User: Here is the target, an actinomycete peptidase M4 C-terminal domain-containing protein: MHYSSGPLNHWFYLASEGSGAKTVNGVSSNSPTCNNKPVTGAGRDVAAKVWYATLTNELTSRSGYAEAREGAIRQAKAIYGKGSAQCTSVAAAFDGIAVPAGTQTCSN

The starting nanobody is: QVQLVESGGGLVQAGGSLRLSCAASERIDSFIIMGWFRQAPGKEREFVAAILIEFDYTDYADSVKGRFTISRDNNKNTISLQMNSLKPEDTAVYYCAADSGGSGGFREGEPGHWGQGTQVTVSS

In silico complex, binder last:
């Protein structure tokens, strides 16, 4: 059994550490984010706690990344509050791996 | 077929320690979450501890926090449960569990894979 966790690992890095790559010769890379926008990290403990809560409270074996995003934003709001920096980092990290927004935002 | 094999159970006096181990037939980094459950006679199986394999985040049932520590060893392809300050109430069959997909039921006792269990008996 082989499971790809590449996008999850990328989301986790962005949500925890933020985007850190620098442009060396004036060329911006999409490698740290797919939307070429920076992400402010919220720390490893925040990213892991939100993911654990999403995995255990929200996701099923049939859930995809869109459902993961919706669940993660719900869980970030439940744990840290609407409009929190932690929720903002979680959402921005999903933007950064090109998972489109659904109905959940950090403000609703 | 995933196989999980527990070891390290046995009889111990109250206040003692045991370390359980769970070996997996697949690399443990193929799972999202692994953990331990237990079932005492006449009771439902209950959550004990979990670890997010790729991220090392751990969670514990309130009844074991501060006494039990879950860990992983990718080189040995195992997870472990260090159980300290054991009490007679910890007497149970301990099961290793793993899930590779969504885990909405993991803490509620519905992981995708179970081990066969190892008996832990804590005498007063």
């Amino acid at each position: 059994m082989h499971y790809s966790s590449g996008p999850l690992n990328h989301w986790f890095y962005l949500a925890s550490e933020g985007s850190g790559a620098k442009t060396v010769n004036g060329v911006s890379s999409n490698s740290p984010t797919c939307n070429n926008k920076p992400v402010t990290g919220a720390g490893r403990d925040v990213a892991a706690k939100v993911w654990y809560a999403t995995l255990t409270n929200e996701l099923t074996s049939r859930s995809g990344y869109a459902e993961a995003r919706e669940g993660a934003i719900r869980q970030a709001k439940a744990i840290y509050g609407k409009g929190s920096a932690q929720c903002t980092s979680v959402a921005a990290a999903f933007d950064g791996i090109a998972v489109p927004a659904g109905t959940q935002t950090c403000s609703n | 077929q995933v196989q999980l094999v527990e070891s390290g159970g046995g009889l111990v006096q109250a206040g003692g320690s045991l370390r359980l181990s769970c070996a997996a037939s697949e690399r443990i980094d193929s799972f999202i979450i692994m953990g331990w459950f237990r079932q005492a006679p006449g009771k439902e199986r209950e959550f004990v501890a979990a670890i997010l394999i790729e991220f090392d985040y751990t969670d514990y049932a309130d009844s074991v926090k501060g006494r039990f520590t879950i860990s992983r060893d990718n080189n040995k392809n195992t997870i472990s449960l260090q159980m300290n300050s054991l009490k007679p109430e910890d007497t149970a069959v301990y099961y290793c569990a793993a899930d590779s997909g969504g885990s909405g039921g993991f803490r509620e006792g519905e992981p995708g894979h179970w081990g066969q269990g190892t008996q832990v008996t804590v005498s007063s």

Where do they meet?

Expert: On a mostly helical site. The binder's CDR2 covers target L8, F12, A48, K49, W51 and Y52, CDR1 meets Y52 and L55, and CDR3 follows L55 to T60. Numbering is sequential along each chain. All structures and binding outcomes here are computed, and none is measured.

User: What does L52K+D59Y+G102N do to the binder?

Expert: L52 rests against target W51 and Y52, D59 hydrogen-bonds to Y52, and G102 pairs with the backbone of target T60. Predicted affinity falls sharply, and no reliable pose emerges. Burying lysine among aromatic rings may contribute.

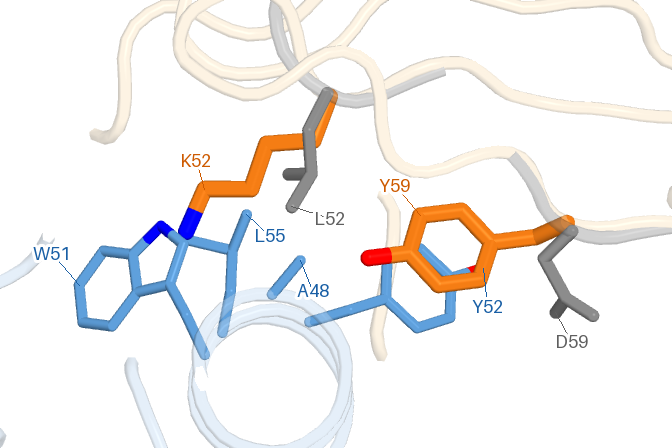
L52K and D59Y overlaid on the parent pose near target W51 and Y52, with old side chains gray, new ones orange and target residues blue. The close-ups each come from a single predicted structure, whose polar contacts are dashed; the text goes by what most predictions agree on, which may be fewer bonds.

User: And F55W+F106L?

Expert: F55 sits against target L8, F12 and W51, its backbone bonding to R44; F106 has no lasting contact. This is predicted to bind better and becomes the parent. W55 keeps the hydrophobic partners without the R44 bond. Its larger ring may fill the patch better, though F106L could also matter.

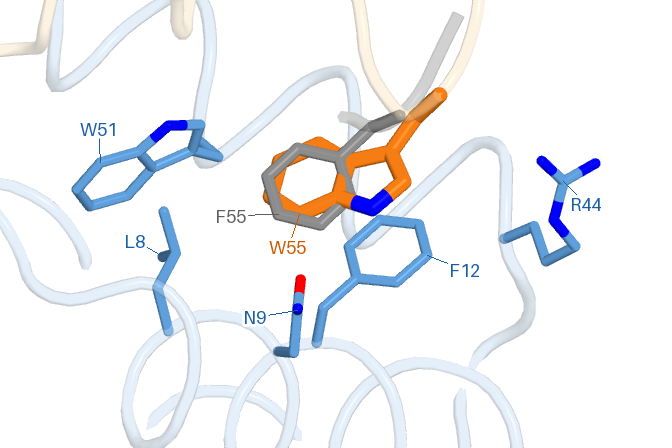
F55W beside target L8, F12 and W51.

User: What about W55Y+R107V+E110Y?

Expert: W55 covers that patch, R107 bonds to the target backbone at T56 and L59, and E110 bonds to target S61. The predicted effect is strongly negative, leaving the pose uncertain. Losing CDR3 hydrogen bonds is one possible cause.

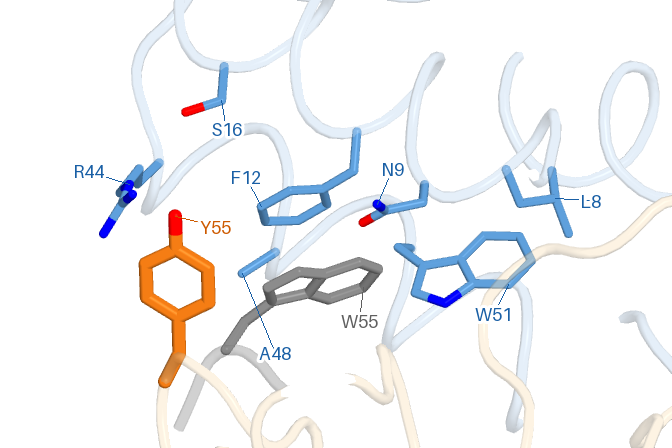
W55Y near target L8, F12 and W51.

User: How does W55L+G102W+S103H fare?

Expert: Besides W55, this replaces G102, backbone-bonded to target M1 and S61, and S103, which grazes S61. Predicted affinity is about level, so the parent stays. The new leucine packs only against target F12, while W102 reaches target L8, W51, L59 and Y65, among others. Gains and losses may cancel.

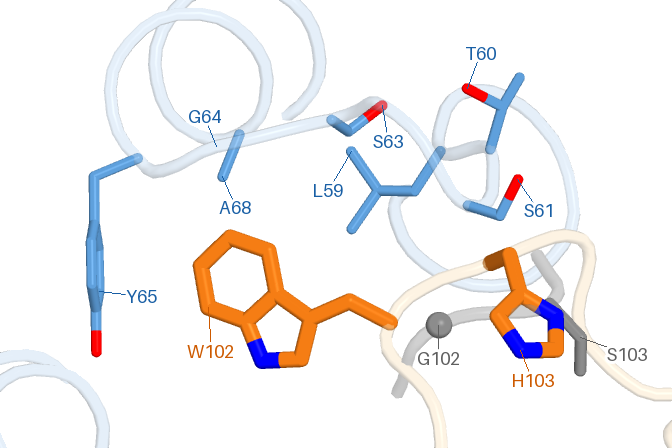
G102W and S103H beside target L59, S61 and Y65.

User: And I33A+W55D+G102N?

Expert: I33 leans on target Y52 and L55, W55 on the hydrophobic patch, and G102 on target M1 and S61. The variant is predicted to bind much worse and has no dependable pose. Aspartate probably suits that patch poorly.

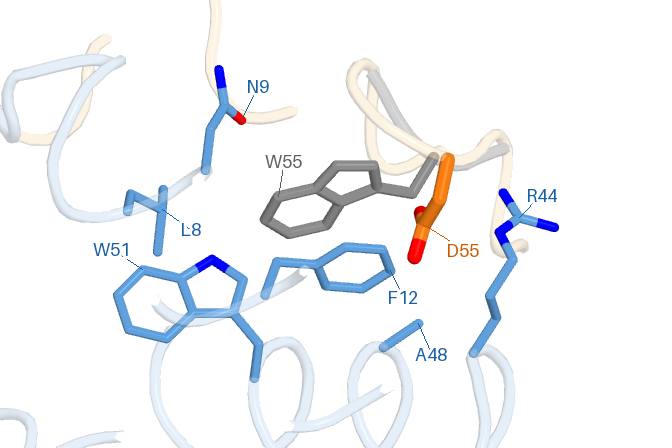
W55D overlaid on the parent pose near target F12 and W51.

User: What follows from I32W+Y57K+G101I?

Expert: I32 touches target Y3, Y57 lies across target A48, K49 and Y52, and G101 skims target M1 and Y3. Predicted affinity drops steeply, with no clear placement. Lysine may be repelled by K49, or the added bulk may crowd Y3.

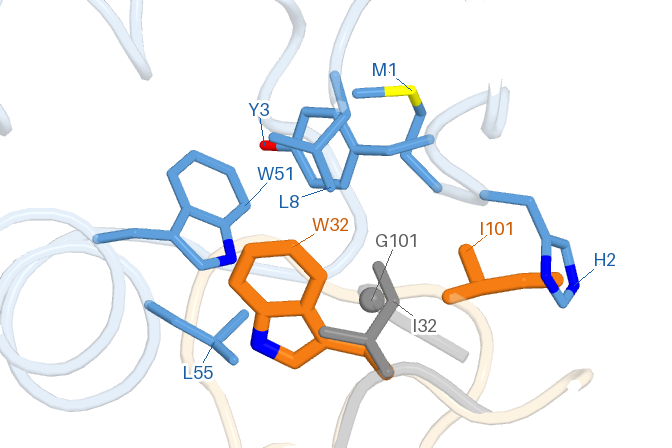
I32W and G101I overlaid on the parent pose near target M1 and Y3.

User: And Y57L+G104H?

Expert: Y57 lies along the target helix, and G104 lightly brushes target L55, T56, L59 and T60. The predicted effect is heavily negative, and the pose is unresolved. Leucine may lack the ring's reach, or histidine may lack room.

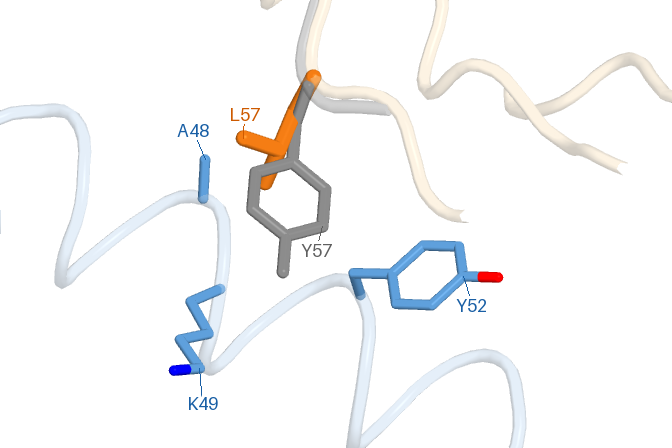
Y57L overlaid on the parent pose near target A48, K49 and Y52.

User: What about Y57W+S100L+P111L?

Expert: Alongside Y57 on the helix, S100 grazes target H2 and Y3, and P111 rests on target S61. Predicted binding is far worse. W57 keeps the helix contacts and bonds to target D45, but the binder shifts, L111 loses contact and G102 loses its S61 bond. Disturbing CDR3 may outweigh the new bond.

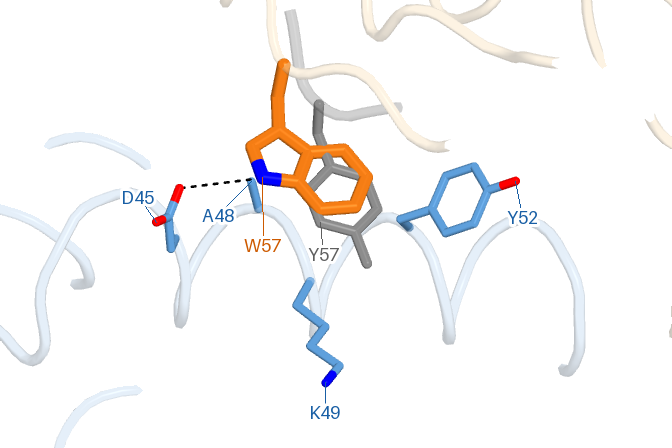
Y57W beside target D45, A48, K49 and Y52.

User: And the step L52P+G105V+P111R?

Expert: L52 contacts target W51 and Y52, G105 skims target L55 and T56, and P111 meets target S61. Predicted affinity plunges, and no trustworthy pose remains. Proline could distort the CDR2 backbone.

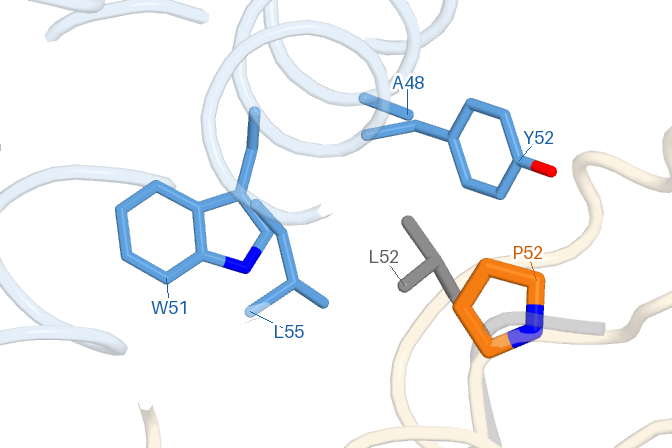
L52P overlaid on the parent pose near target W51 and Y52.

User: How about I33T+L52Q+R107Q?

Expert: I33 and L52 both press on target Y52, while R107 bonds to the target backbone. This is predicted to bind far worse, without a settled pose. Weaker packing around Y52 and glutamine's shorter reach at 107 are plausible causes.

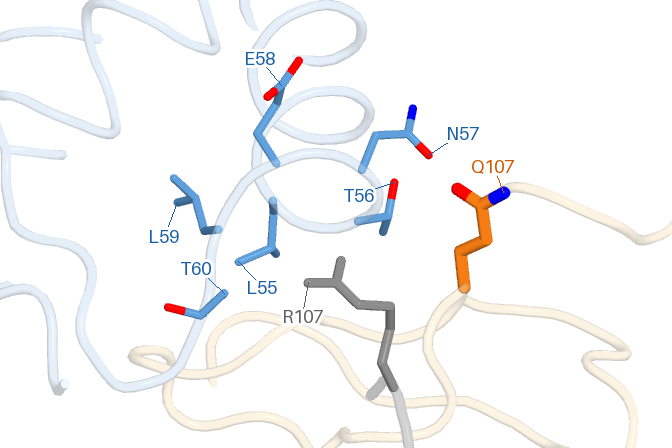
R107Q overlaid on the parent pose near target T56 and L59.

User: What does W55F+G105R do?

Expert: W55 covers target L8, F12 and W51; G105 hardly reaches target L55 and T56. Predicted affinity falls. F55 regains the R44 bond but loses L8, and R105 finds no steady partner. Reduced packing may matter, though neither substitution is isolated.

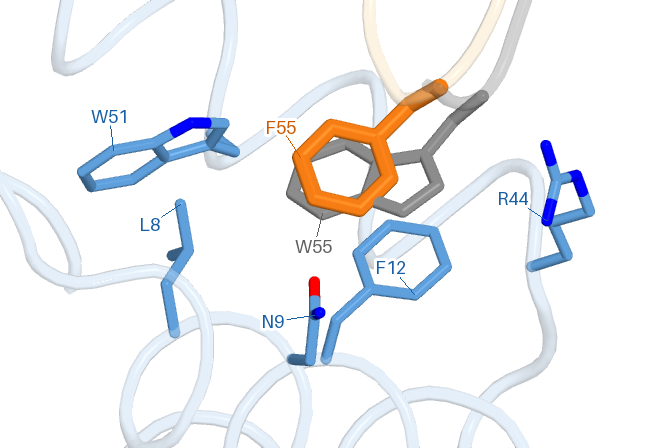
W55F beside target L8, F12, R44 and W51.

User: And Y57E+G101N?

Expert: Y57 spans target A48, K49 and Y52, and G101 brushes target M1 and Y3. The predicted effect is strongly negative, with the pose in doubt. Even with K49 nearby, a negative charge seems a poor replacement for ring packing.

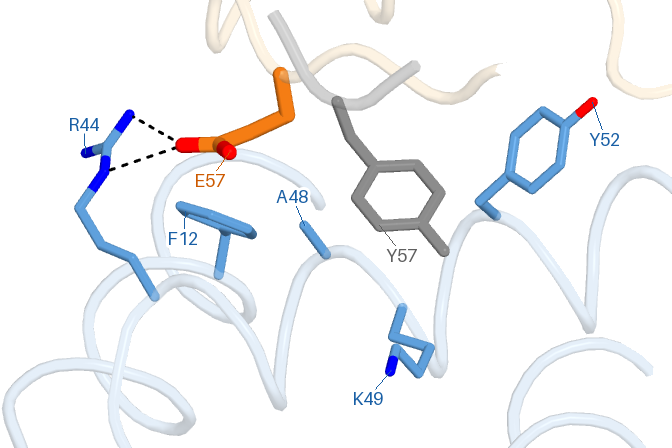
Y57E near target A48, K49 and Y52.

User: What about I33D+G105K+E108R?

Expert: I33 contacts target Y52 and L55, G105 grazes the helix end, and E108 has no stable partner. Predicted affinity rises, making this the parent. D33 hydrogen-bonds to target Y52 as binder D59 lets go of it, R107 also meets Y52, and R108 rests on target T56. The exposed tyrosine apparently accepts a polar partner, though the credit cannot be divided.

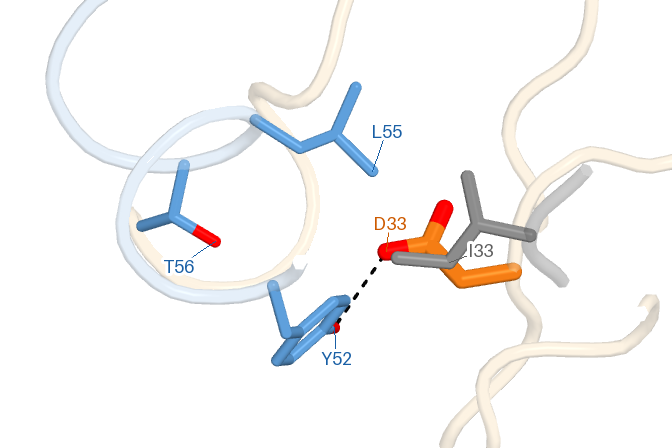
I33D beside target Y52, L55 and T56.

User: And D33N+L52D+Y57K?

Expert: All three original residues touch target Y52. The variant is predicted to bind much worse and cannot be placed reliably, probably because that ring loses its hydrophobic neighbors.

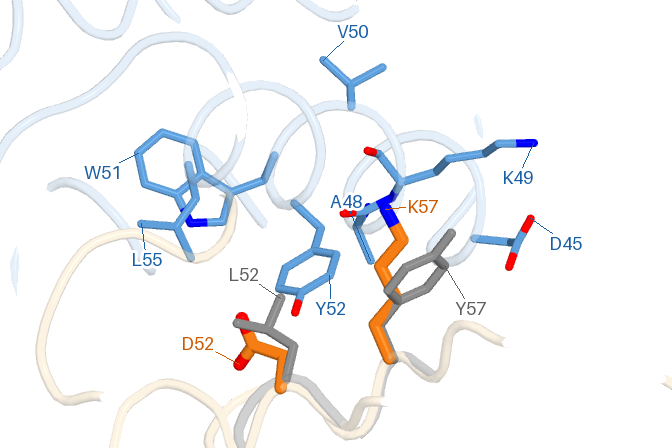
Y57K and L52D overlaid on the parent pose near target K49, W51 and Y52.

User: How does I28T+E54M+S100T fare?

Expert: E54 hydrogen-bonds to target N9; I28 and S100 make no lasting contact. The predicted effect is positive, and this becomes the parent. M54 lies against target L8, while neither threonine engages. Methionine may extend the hydrophobic cover beside W55, although indirect threonine effects remain possible.

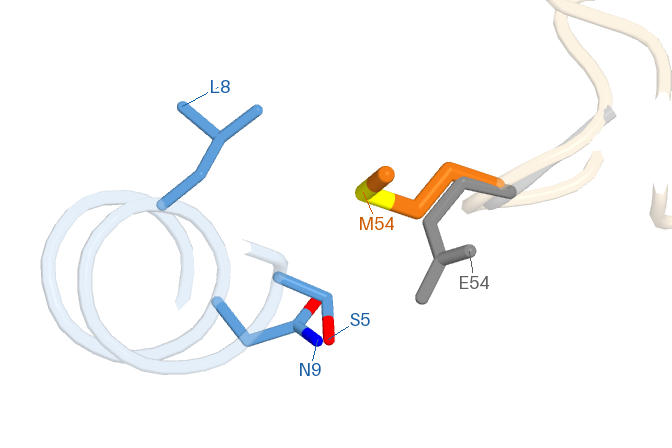
E54M beside target S5, L8 and N9.

User: And I32V+L52S+L106H?

Expert: I32 meets target L55, and L52 rests on target Y52, which L106 only brushes. Predicted affinity falls steeply, leaving no convincing pose. Serine is probably too small and polar to replace leucine.

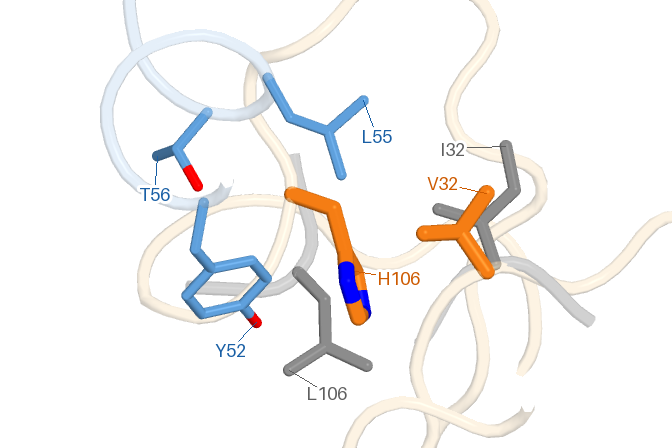
L106H and I32V overlaid on the parent pose near target Y52 and L55.

User: What about W55F+G104Q?

Expert: W55 contacts target L8, F12, A48 and W51 and bonds to N9; G104 skims target L55 and T56. Predicted binding is essentially unchanged, so the parent stays. F55 retains L8, F12 and W51, Q104 finds no steady partner, and M54 gains target S5. Phenylalanine may suffice in this setting.

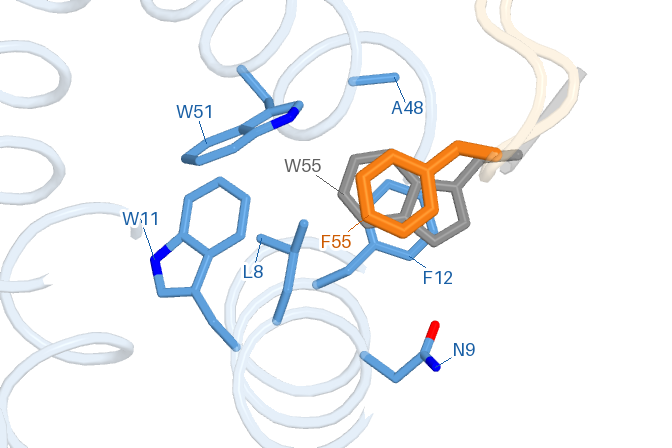
W55F beside target L8, N9, F12 and W51.

User: And D33G+L52N+G102L?

Expert: D33 and L52 hold target Y52, while G102 grazes target M1 and S61. This is predicted to bind far worse, with no secure placement. Stripping partners from Y52 is a likely cause.

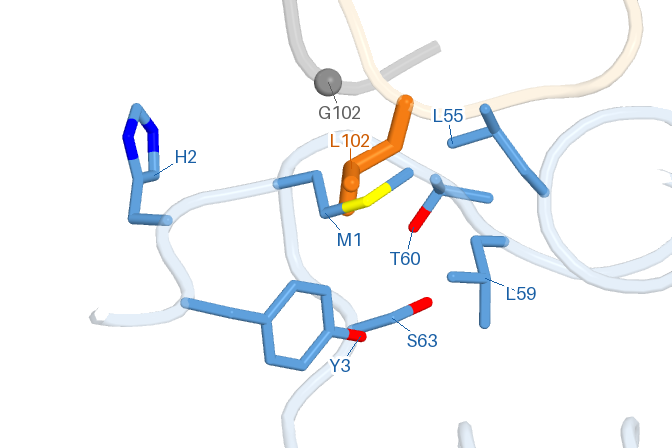
G102L overlaid on the parent pose near target M1, Y3 and L59.

User: What does Y57R+G102Y do?

Expert: Y57 covers target A48, K49 and Y52, and G102 lightly meets target M1 and S61. The predicted effect is severely negative, and the pose is undetermined. An earlier variant tolerates tryptophan at 102, so arginine beside K49 is the likelier culprit.

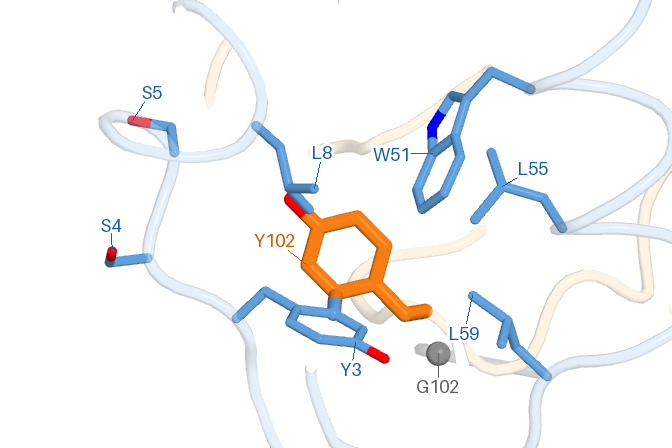
G102Y near target Y3, L8, W51 and L55.

User: Which design comes out best, and what does this target want?

Expert: The best carries I28T+I33D+E54M+F55W+S100T+G105K+F106L+E108R and is predicted to bind far better than the start, with a confidently modelled interface: QVQLVESGGGLVQAGGSLRLSCAASERTDSFIDMGWFRQAPGKEREFVAAILIMWDYTDYADSVKGRFTISRDNNKNTISLQMNSLKPEDTAVYYCAADTGGSGKLRRGEPGHWGQGTQVTVSS

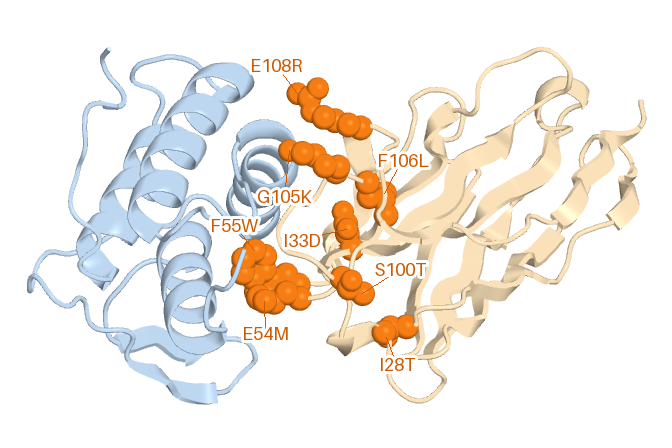
The final complex, target pale blue and binder pale orange, with side chains that differ from the start as orange spheres.

The predictions favor a large hydrophobic ring at binder position 55 against target L8, F12 and W51, with methionine at 54 alongside. They favor surrounding target Y52 with binder L52, Y57 and a hydrogen-bonding D33, while I32 covers target L55. In CDR3, the long basic side chains K105, R107 and R108 gather around target T56.

They disfavor replacing binder L52 or Y57, shortening R107, or putting aspartate or tyrosine at 55. Every such variant is predicted to bind far worse, though each carries other substitutions, so the repeated losses at 52 and 57 are the firmest warning.